Designing a minibinder against a peptidyl-prolyl cis-trans isomerase

The target was a peptidyl-prolyl cis-trans isomerase, with this sequence: MKVATISTNKGDIRLELFADKAPKTVANFEKLASEGFYDGLKFHRVIEDFMIQTGCPNGTGTGGPGYTFEDEFHPELKHSGPGVLSMANAGPNTNGSQFFITHVKTDWLDGKHSVFGQVIGDSQDVVDSIQQGDVMEKVSVTEE

The starting minibinder was: DNDEEDEKNMKLADAILIAMMKAFREGKKELIDKLYDKLKNDVPYGEIGTRSTFLAAEYLKKKQ

Predicted complex (target, then binder):
Amino acid sequence: MKVATISTNKGDIRLELFADKAPKTVANFEKLASEGFYDGLKFHRVIEDFMIQTGCPNGTGTGGPGYTFEDEFHPELKHSGPGVLSMANAGPNTNGSQFFITHVKTDWLDGKHSVFGQVIGDSQDVVDSIQQGDVMEKVSVTEE
Amino acid sequence: DNDEEDEKNMKLADAILIAMMKAFREGKKELIDKLYDKLKNDVPYGEIGTRSTFLAAEYLKKKQ
Repeated sequence: MKVATISTNKGDIRLELFADKAPKTVANFEKLASEGFYDGLKFHRVIEDFMIQTGCPNGTGTGGPGYTFEDEFHPELKHSGPGVLSMANAGPNTNGSQFFITHVKTDWLDGKHSVFGQVIGDSQDVVDSIQQGDVMEKVSVTEE
Repeated sequence: DNDEEDEKNMKLADAILIAMMKAFREGKKELIDKLYDKLKNDVPYGEIGTRSTFLAAEYLKKKQ
């Protein structure tokens, strides 16, 4: 099982990554994490009772990794509750580096944003504590 | 200039969505309609970081 650990100033967020159902999206996230791309980036967009968003290299929401890639949808992967890990985008097939984690079910996003993981353990409490300007100090992916 | 404009558009969209969510919790249907119209009129659709905002706003508009 591939697990992402996002170490923040508020604690660790641990996420199962769905490498079998979303292999391209997980590979992109893992590559960027391994390169240190996410280290030091802010949660630039936090909307209470909706989601927390991050992964923008300039901290403004306008940035990405210098490329885009196609959407990767799976019928079993839905925005079905809190703790869903999904790609931000600017429309079809514009995934880059930005992603969000849900506070609540956001099923109106199904088929429009690529789900690729979920929070595991008790770390939803950390997700729920994140405020705008909080920081991802380190992002790592391990096999567990 | 365009990155600064994009950032302003994202912040405006988020502020409108936050106000819409508050209006939804308070049952203020006319305010939801006015805020949705403001979003549609003042914010370009399809910018990165605004798509999920537009989708949430459309959901609230329909849900009321």

All structures and changes in binding described here were predicted by computation, and none was checked by experiment.

The first round, D14I/L55I, ranked lower than the starting design, which remained the template. Binder Asp14 had formed a salt bridge with target Arg45, while binder Leu55 lay against target Leu109 and Lys112. The variant could not be placed reliably on the target. Isoleucine cannot form that salt bridge and suits helices less well than leucine, so either replacement could have been responsible.

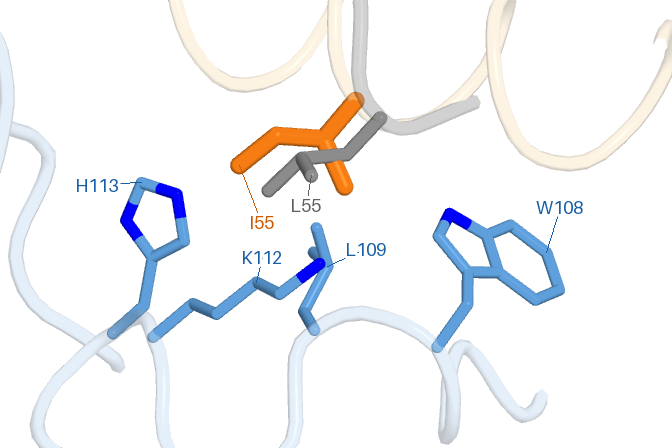
L55I beside target Trp108, Leu109, Lys112 and His113, with the old side chain in gray, the new one in orange and target residues in blue. Here and below, any dashes link polar atoms that lie close in one sampled model; the text follows the consensus of the predictions, so the two can differ.

I48V/Y59H came next and was predicted to be helpful. In a binder loop, the smaller Val48 still reached target Thr62 and Ala90 but no longer Asn89. In helix 3, binder His59 rested against target Trp108, as the tyrosine had. These contacts do not explain the gain or show which replacement supplied it. The pair became part of the template.

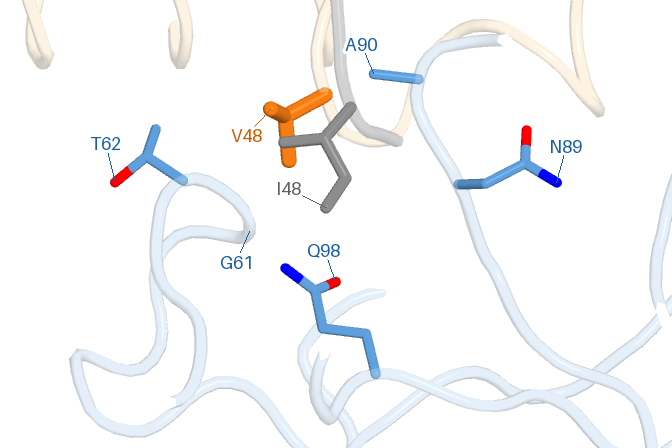
I48V with target Gly61, Thr62, Asn89, Ala90 and Gln98.

M21K was predicted to be harmless, but brought no advantage. Binder Met21, in helix 1, had touched target Asp49. Lysine kept that contact, reached target Ile47 and hydrogen-bonded to the Asp49 backbone. An exposed hydrogen bond competes with water, which may be why it added nothing. Methionine stayed.

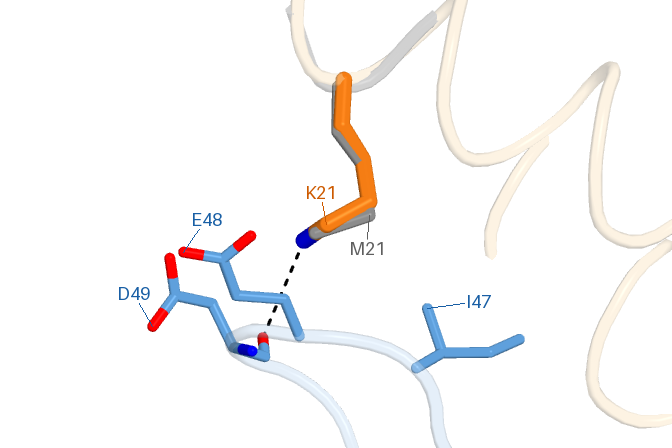
M21K with target Ile47, Glu48 and Asp49.

With E7D, predicted binding was weaker. Binder Glu7 had reached from helix 1 to target Thr60, which aspartate, one carbon shorter, only grazed. Nearby contacts shifted too: binder Met10 moved from target Gly61 toward Arg45, and binder Asp14 fitted less closely against that arginine. Shorter reach and aspartate's poorer helix preference are both plausible causes. The replacement was dropped.

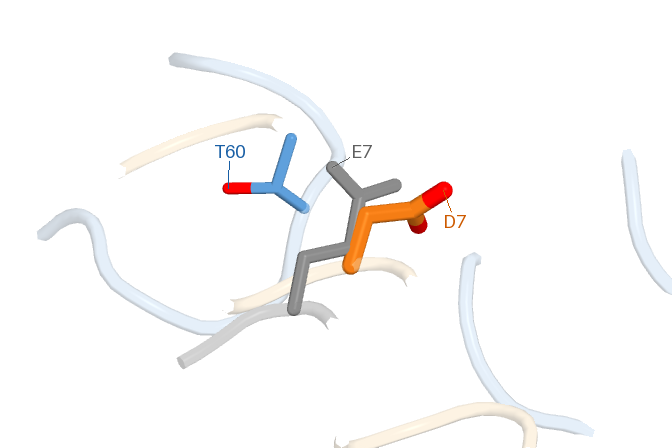
E7D with target Thr60.

M10E/R51S/H59F ranked far lower and was discarded. In the template, binder Met10 touched target Gly61 and binder His59 touched Trp108. Binder Arg51 lay along target Gly91 and Lys112, hydrogen-bonding to Asn89 and the Lys112 backbone. Serine is too short to span those residues, but no dependable complex emerged, and the three replacements cannot be judged separately.

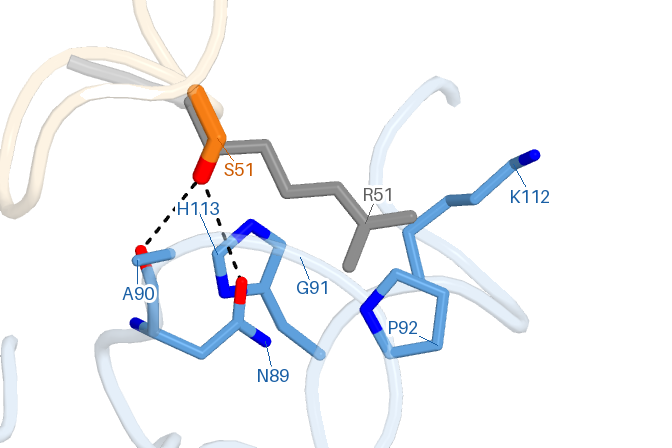
R51S with target Asn89, Ala90, Gly91, Pro92, Lys112 and His113.

The next round, R51Y/S52L in helix 3, was expected to enhance affinity. Binder Tyr51 gave up the arginine's hydrogen bonds and laid its ring against target Ala90 and Gly91. Binder Ser52 had hydrogen-bonded to target Arg45, whereas leucine reached into a largely hydrophobic pocket of target Phe50, Met51, Phe100, Leu109 and His113. Burying nonpolar surface probably outweighed the lost polar bonds, though the share of each replacement is unknown. Both were carried forward.

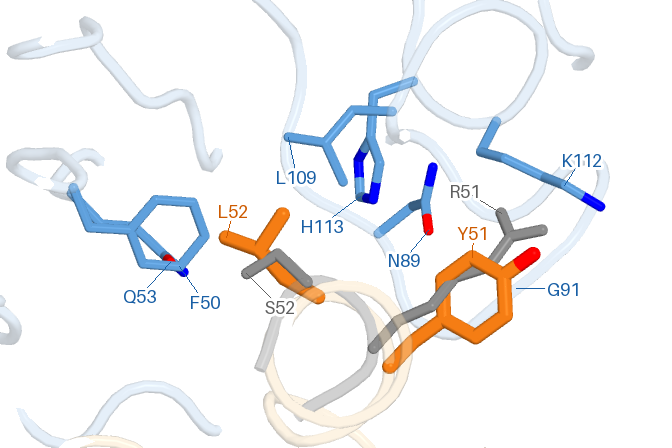
R51Y/S52L with target Phe50, Gln53, Asn89, Gly91, Leu109, Lys112 and His113.

M10F/D14N was predicted to be harmful. Binder Phe10 extended the methionine's contacts with target Arg45 and Gly61 to include His44 and Thr60. Binder Asn14 hydrogen-bonded to Arg45, but lacked the aspartate's salt bridge and its contact with target Ile47. Farther away, binder Ala56 lost touch with target Trp108. The missing charge is a reasonable suspect, although phenylalanine may have contributed. The template stayed as it was.

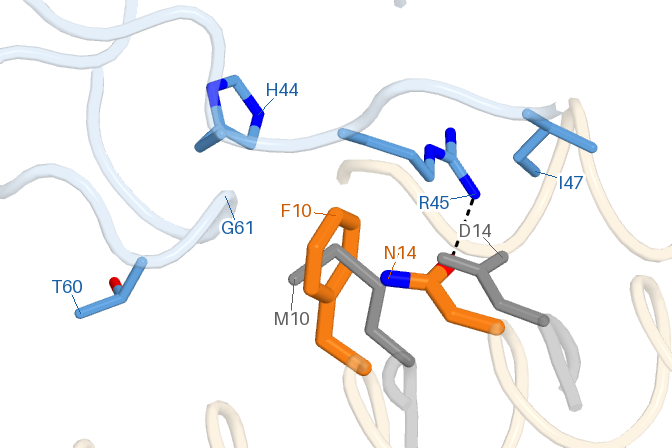
M10F/D14N with target His44, Arg45, Ile47, Thr60 and Gly61.

Predicted binding was much weaker with D6P/L17P, and neither was kept. Binder Asp6 had only brushed target Thr62, while binder Leu17 had rested on Phe50. Neither proline held a lasting contact. Proline lacks the backbone NH that a helix needs, so helix 1 was probably distorted. Consistent with that, binder Glu7 left target Thr60, and binder Met21 shifted from Asp49 to Ile47 and Phe50.

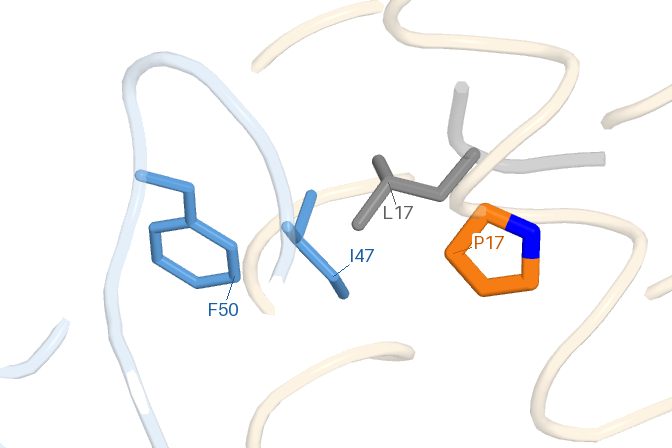
L17P with target Ile47 and Phe50.

Y51H/L52V ranked far below the template and was set aside. Binder His51 retained the tyrosine's contacts with target Ala90 and Gly91 and added a hydrogen bond to Asn89. Binder Val52 still touched target Phe50, Leu109 and His113, but fell short of Met51 and Phe100. Binder Asp14 also sat less snugly against target Arg45. An underfilled pocket seems the likeliest cause, though the histidine was not tested alone.

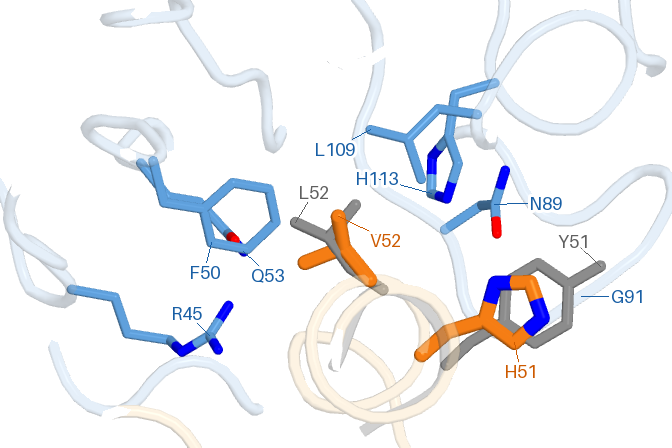
Y51H/L52V with target Arg45, Phe50, Gln53, Asn89, Gly91, Leu109 and His113.

L52T, a single replacement, was expected to reduce affinity. Binder Thr52 hydrogen-bonded to target Arg45, as the original serine had, but of the leucine's pocket contacts it kept only His113. This suggests that filling the pocket was worth more than a hydrogen bond at its rim. Leucine was retained.

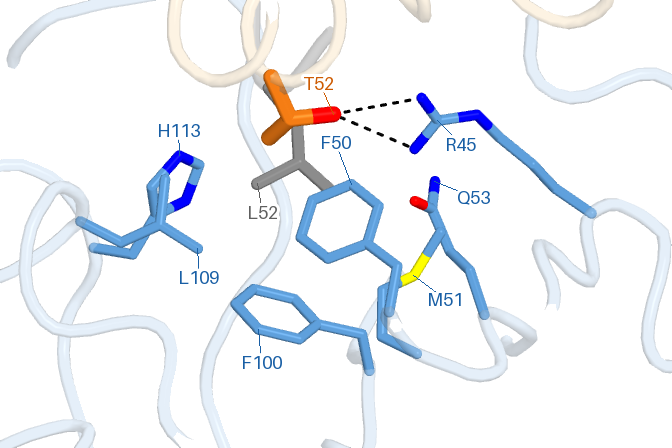
L52T with target Arg45, Phe50, Met51, Gln53, Phe100, Leu109 and His113.

L55E gave stronger predicted binding and entered the template. Binder Leu55 had touched target Leu109 and Lys112. Glutamate kept Leu109 and exchanged Lys112 for His113, with which it formed a hydrogen bond. Its methylenes can cover nonpolar surface while its carboxylate finds a polar partner, which may explain the gain. Elsewhere, binder Asp6 gained a hydrogen bond to target Thr62, and binder Leu52 drew away from Phe50.

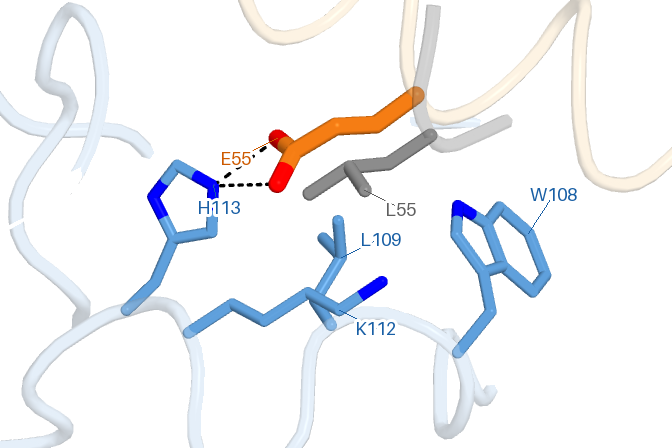
L55E with target Trp108, Leu109, Lys112 and His113.

M10Q/L52W/E55A was predicted to be very harmful, and no trustworthy bound arrangement was found. Binder Met10 had been touching target His44, Arg45 and Thr60, with binder Leu52 in the pocket and Glu55 bonded to target His113. Tryptophan may have been too large for the pocket, and alanine cannot make the glutamate's hydrogen bond, but no single replacement can be blamed. None was adopted.

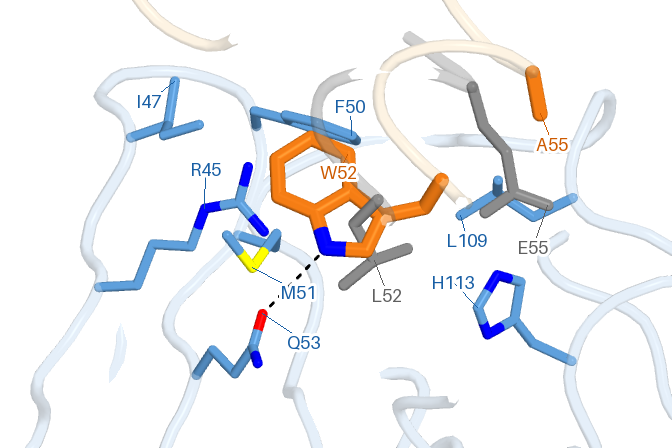
L52W/E55A with target Arg45, Ile47, Phe50, Met51, Gln53, Leu109 and His113.

D3E left the ranking about the same. At the start of binder helix 1, both acids made only glancing contact with target Asn58 and Thr60, so the extra length apparently offered nothing. The template kept Asp3.

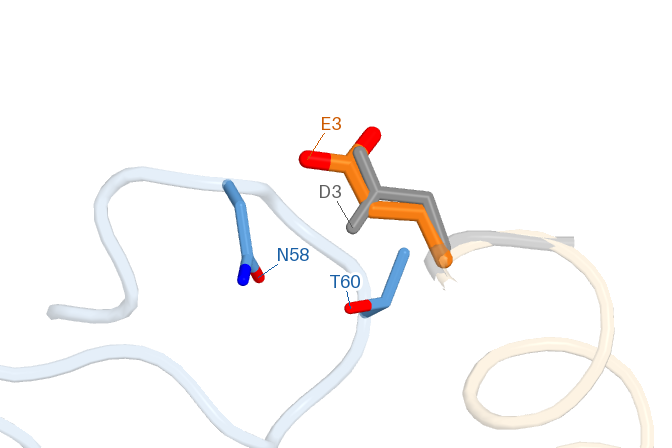
D3E with target Asn58 and Thr60.

Predicted binding was also essentially unchanged by D6A, which was not taken up in this round. Binder Asp6 had hydrogen-bonded to target Thr62, whereas alanine merely skimmed Thr60 and Thr62. Either that bond was worth little, or alanine's preference for helices made up for it.

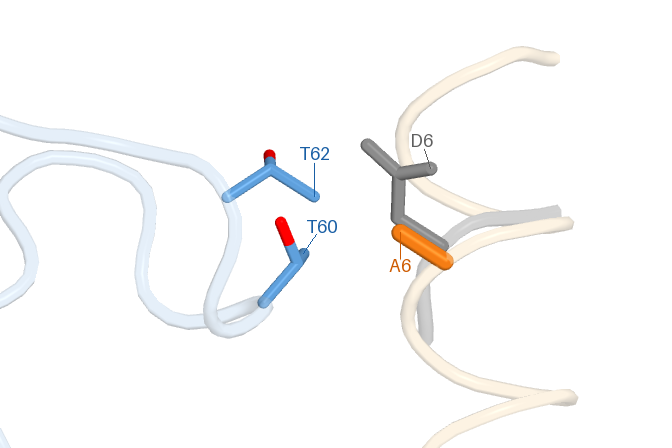
D6A with target Thr60 and Thr62.

D6A/M10R/T53V ranked higher and became the template. Binder Ala6 sat against target Thr62 without the aspartate's hydrogen bond. Binder Arg10 kept the methionine's contact with target His44 and added hydrogen bonds to the backbones of His44 and Thr60, a natural role for a long side chain rich in donors. In helix 3, binder Val53 lost the threonine's hydrogen bond to target Arg45 and scarcely reached it. Since D6A alone had been neutral, the gain probably involved M10R, T53V or both.

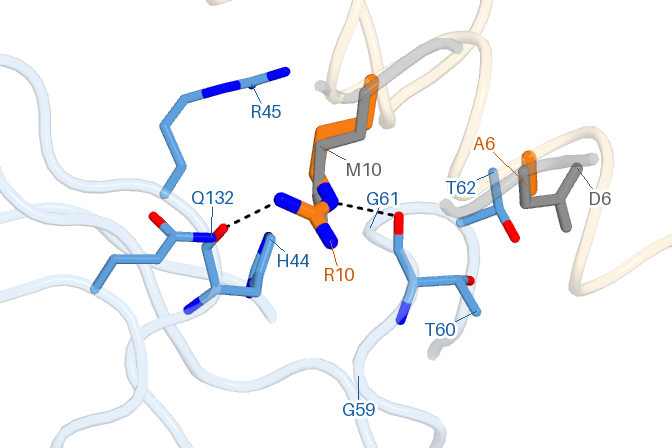
D6A/M10R with target His44, Arg45, Gly59, Thr60, Gly61, Thr62 and Gln132.

L52Y was expected to reduce affinity sharply and was rejected. Binder Leu52 had nestled among target Ala88, Phe100, Leu109 and His113, but with tyrosine the binder found no convincing position. A rigid ring with a polar tip was probably more than the pocket could accommodate.

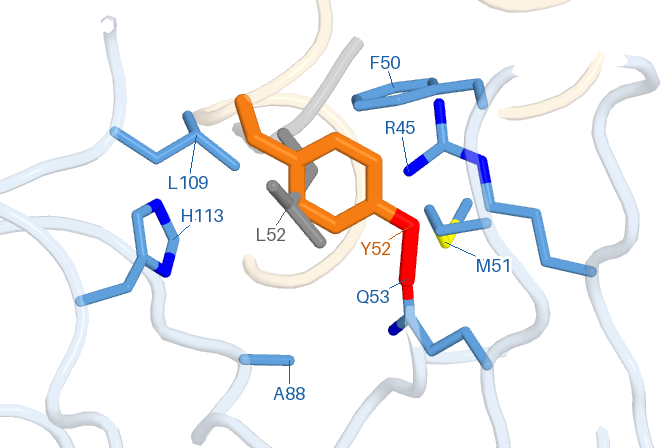
L52Y with target Arg45, Phe50, Met51, Gln53, Ala88, Leu109 and His113.

The best design was therefore the last template, carrying D6A/M10R/I48V/R51Y/S52L/T53V/L55E/Y59H. It ranked far higher than the start, and its interface was predicted with confidence. Its sequence was: DNDEEAEKNRKLADAILIAMMKAFREGKKELIDKLYDKLKNDVPYGEVGTYLVFEAAEHLKKKQ

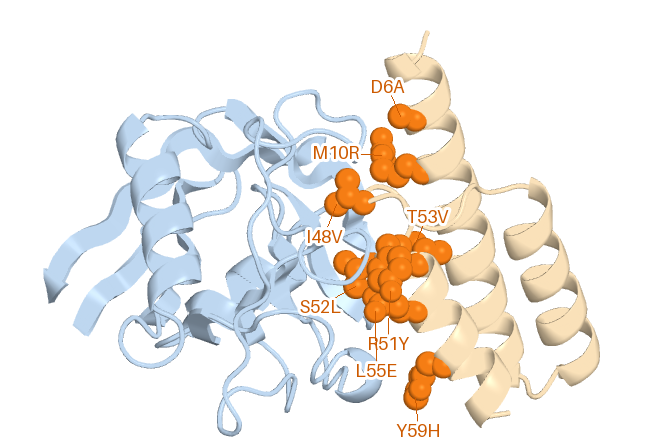
The whole final complex, with the target in pale blue, the binder in pale orange and side chains that differ from the start as orange spheres.

For this target, the predictions favor leucine at binder position 52, in the pocket formed by target Ala88, Phe100, Leu109 and His113. Threonine and tyrosine each ranked lower there on their own, and valine and tryptophan did so in combinations. Beside it, they favor glutamate at binder position 55, covering target Leu109 and hydrogen-bonding to His113. With less certainty, they favor tyrosine at binder position 51 over target Asn89 to Gly91, and arginine at position 10 to reach the target backbone at His44 and Thr60.

The favored design also kept target Arg45 engaged, through a salt bridge from binder Asp14 and a backbone hydrogen bond from binder Gly49. Both variants lacking that acid ranked lower, though each carried another replacement. Binder Leu17 and Ala56 supplied nonpolar contact with target Phe50, Ala56 and His59 met target Trp108, and Val48 sat against target Thr62, Ala88 and Asn89. Binder positions 3, 6 and 21 tolerated some change. The predictions argue against prolines in helix 1, shortening binder Glu7 to aspartate, and giving up a well-filled pocket for a hydrogen bond at its edge.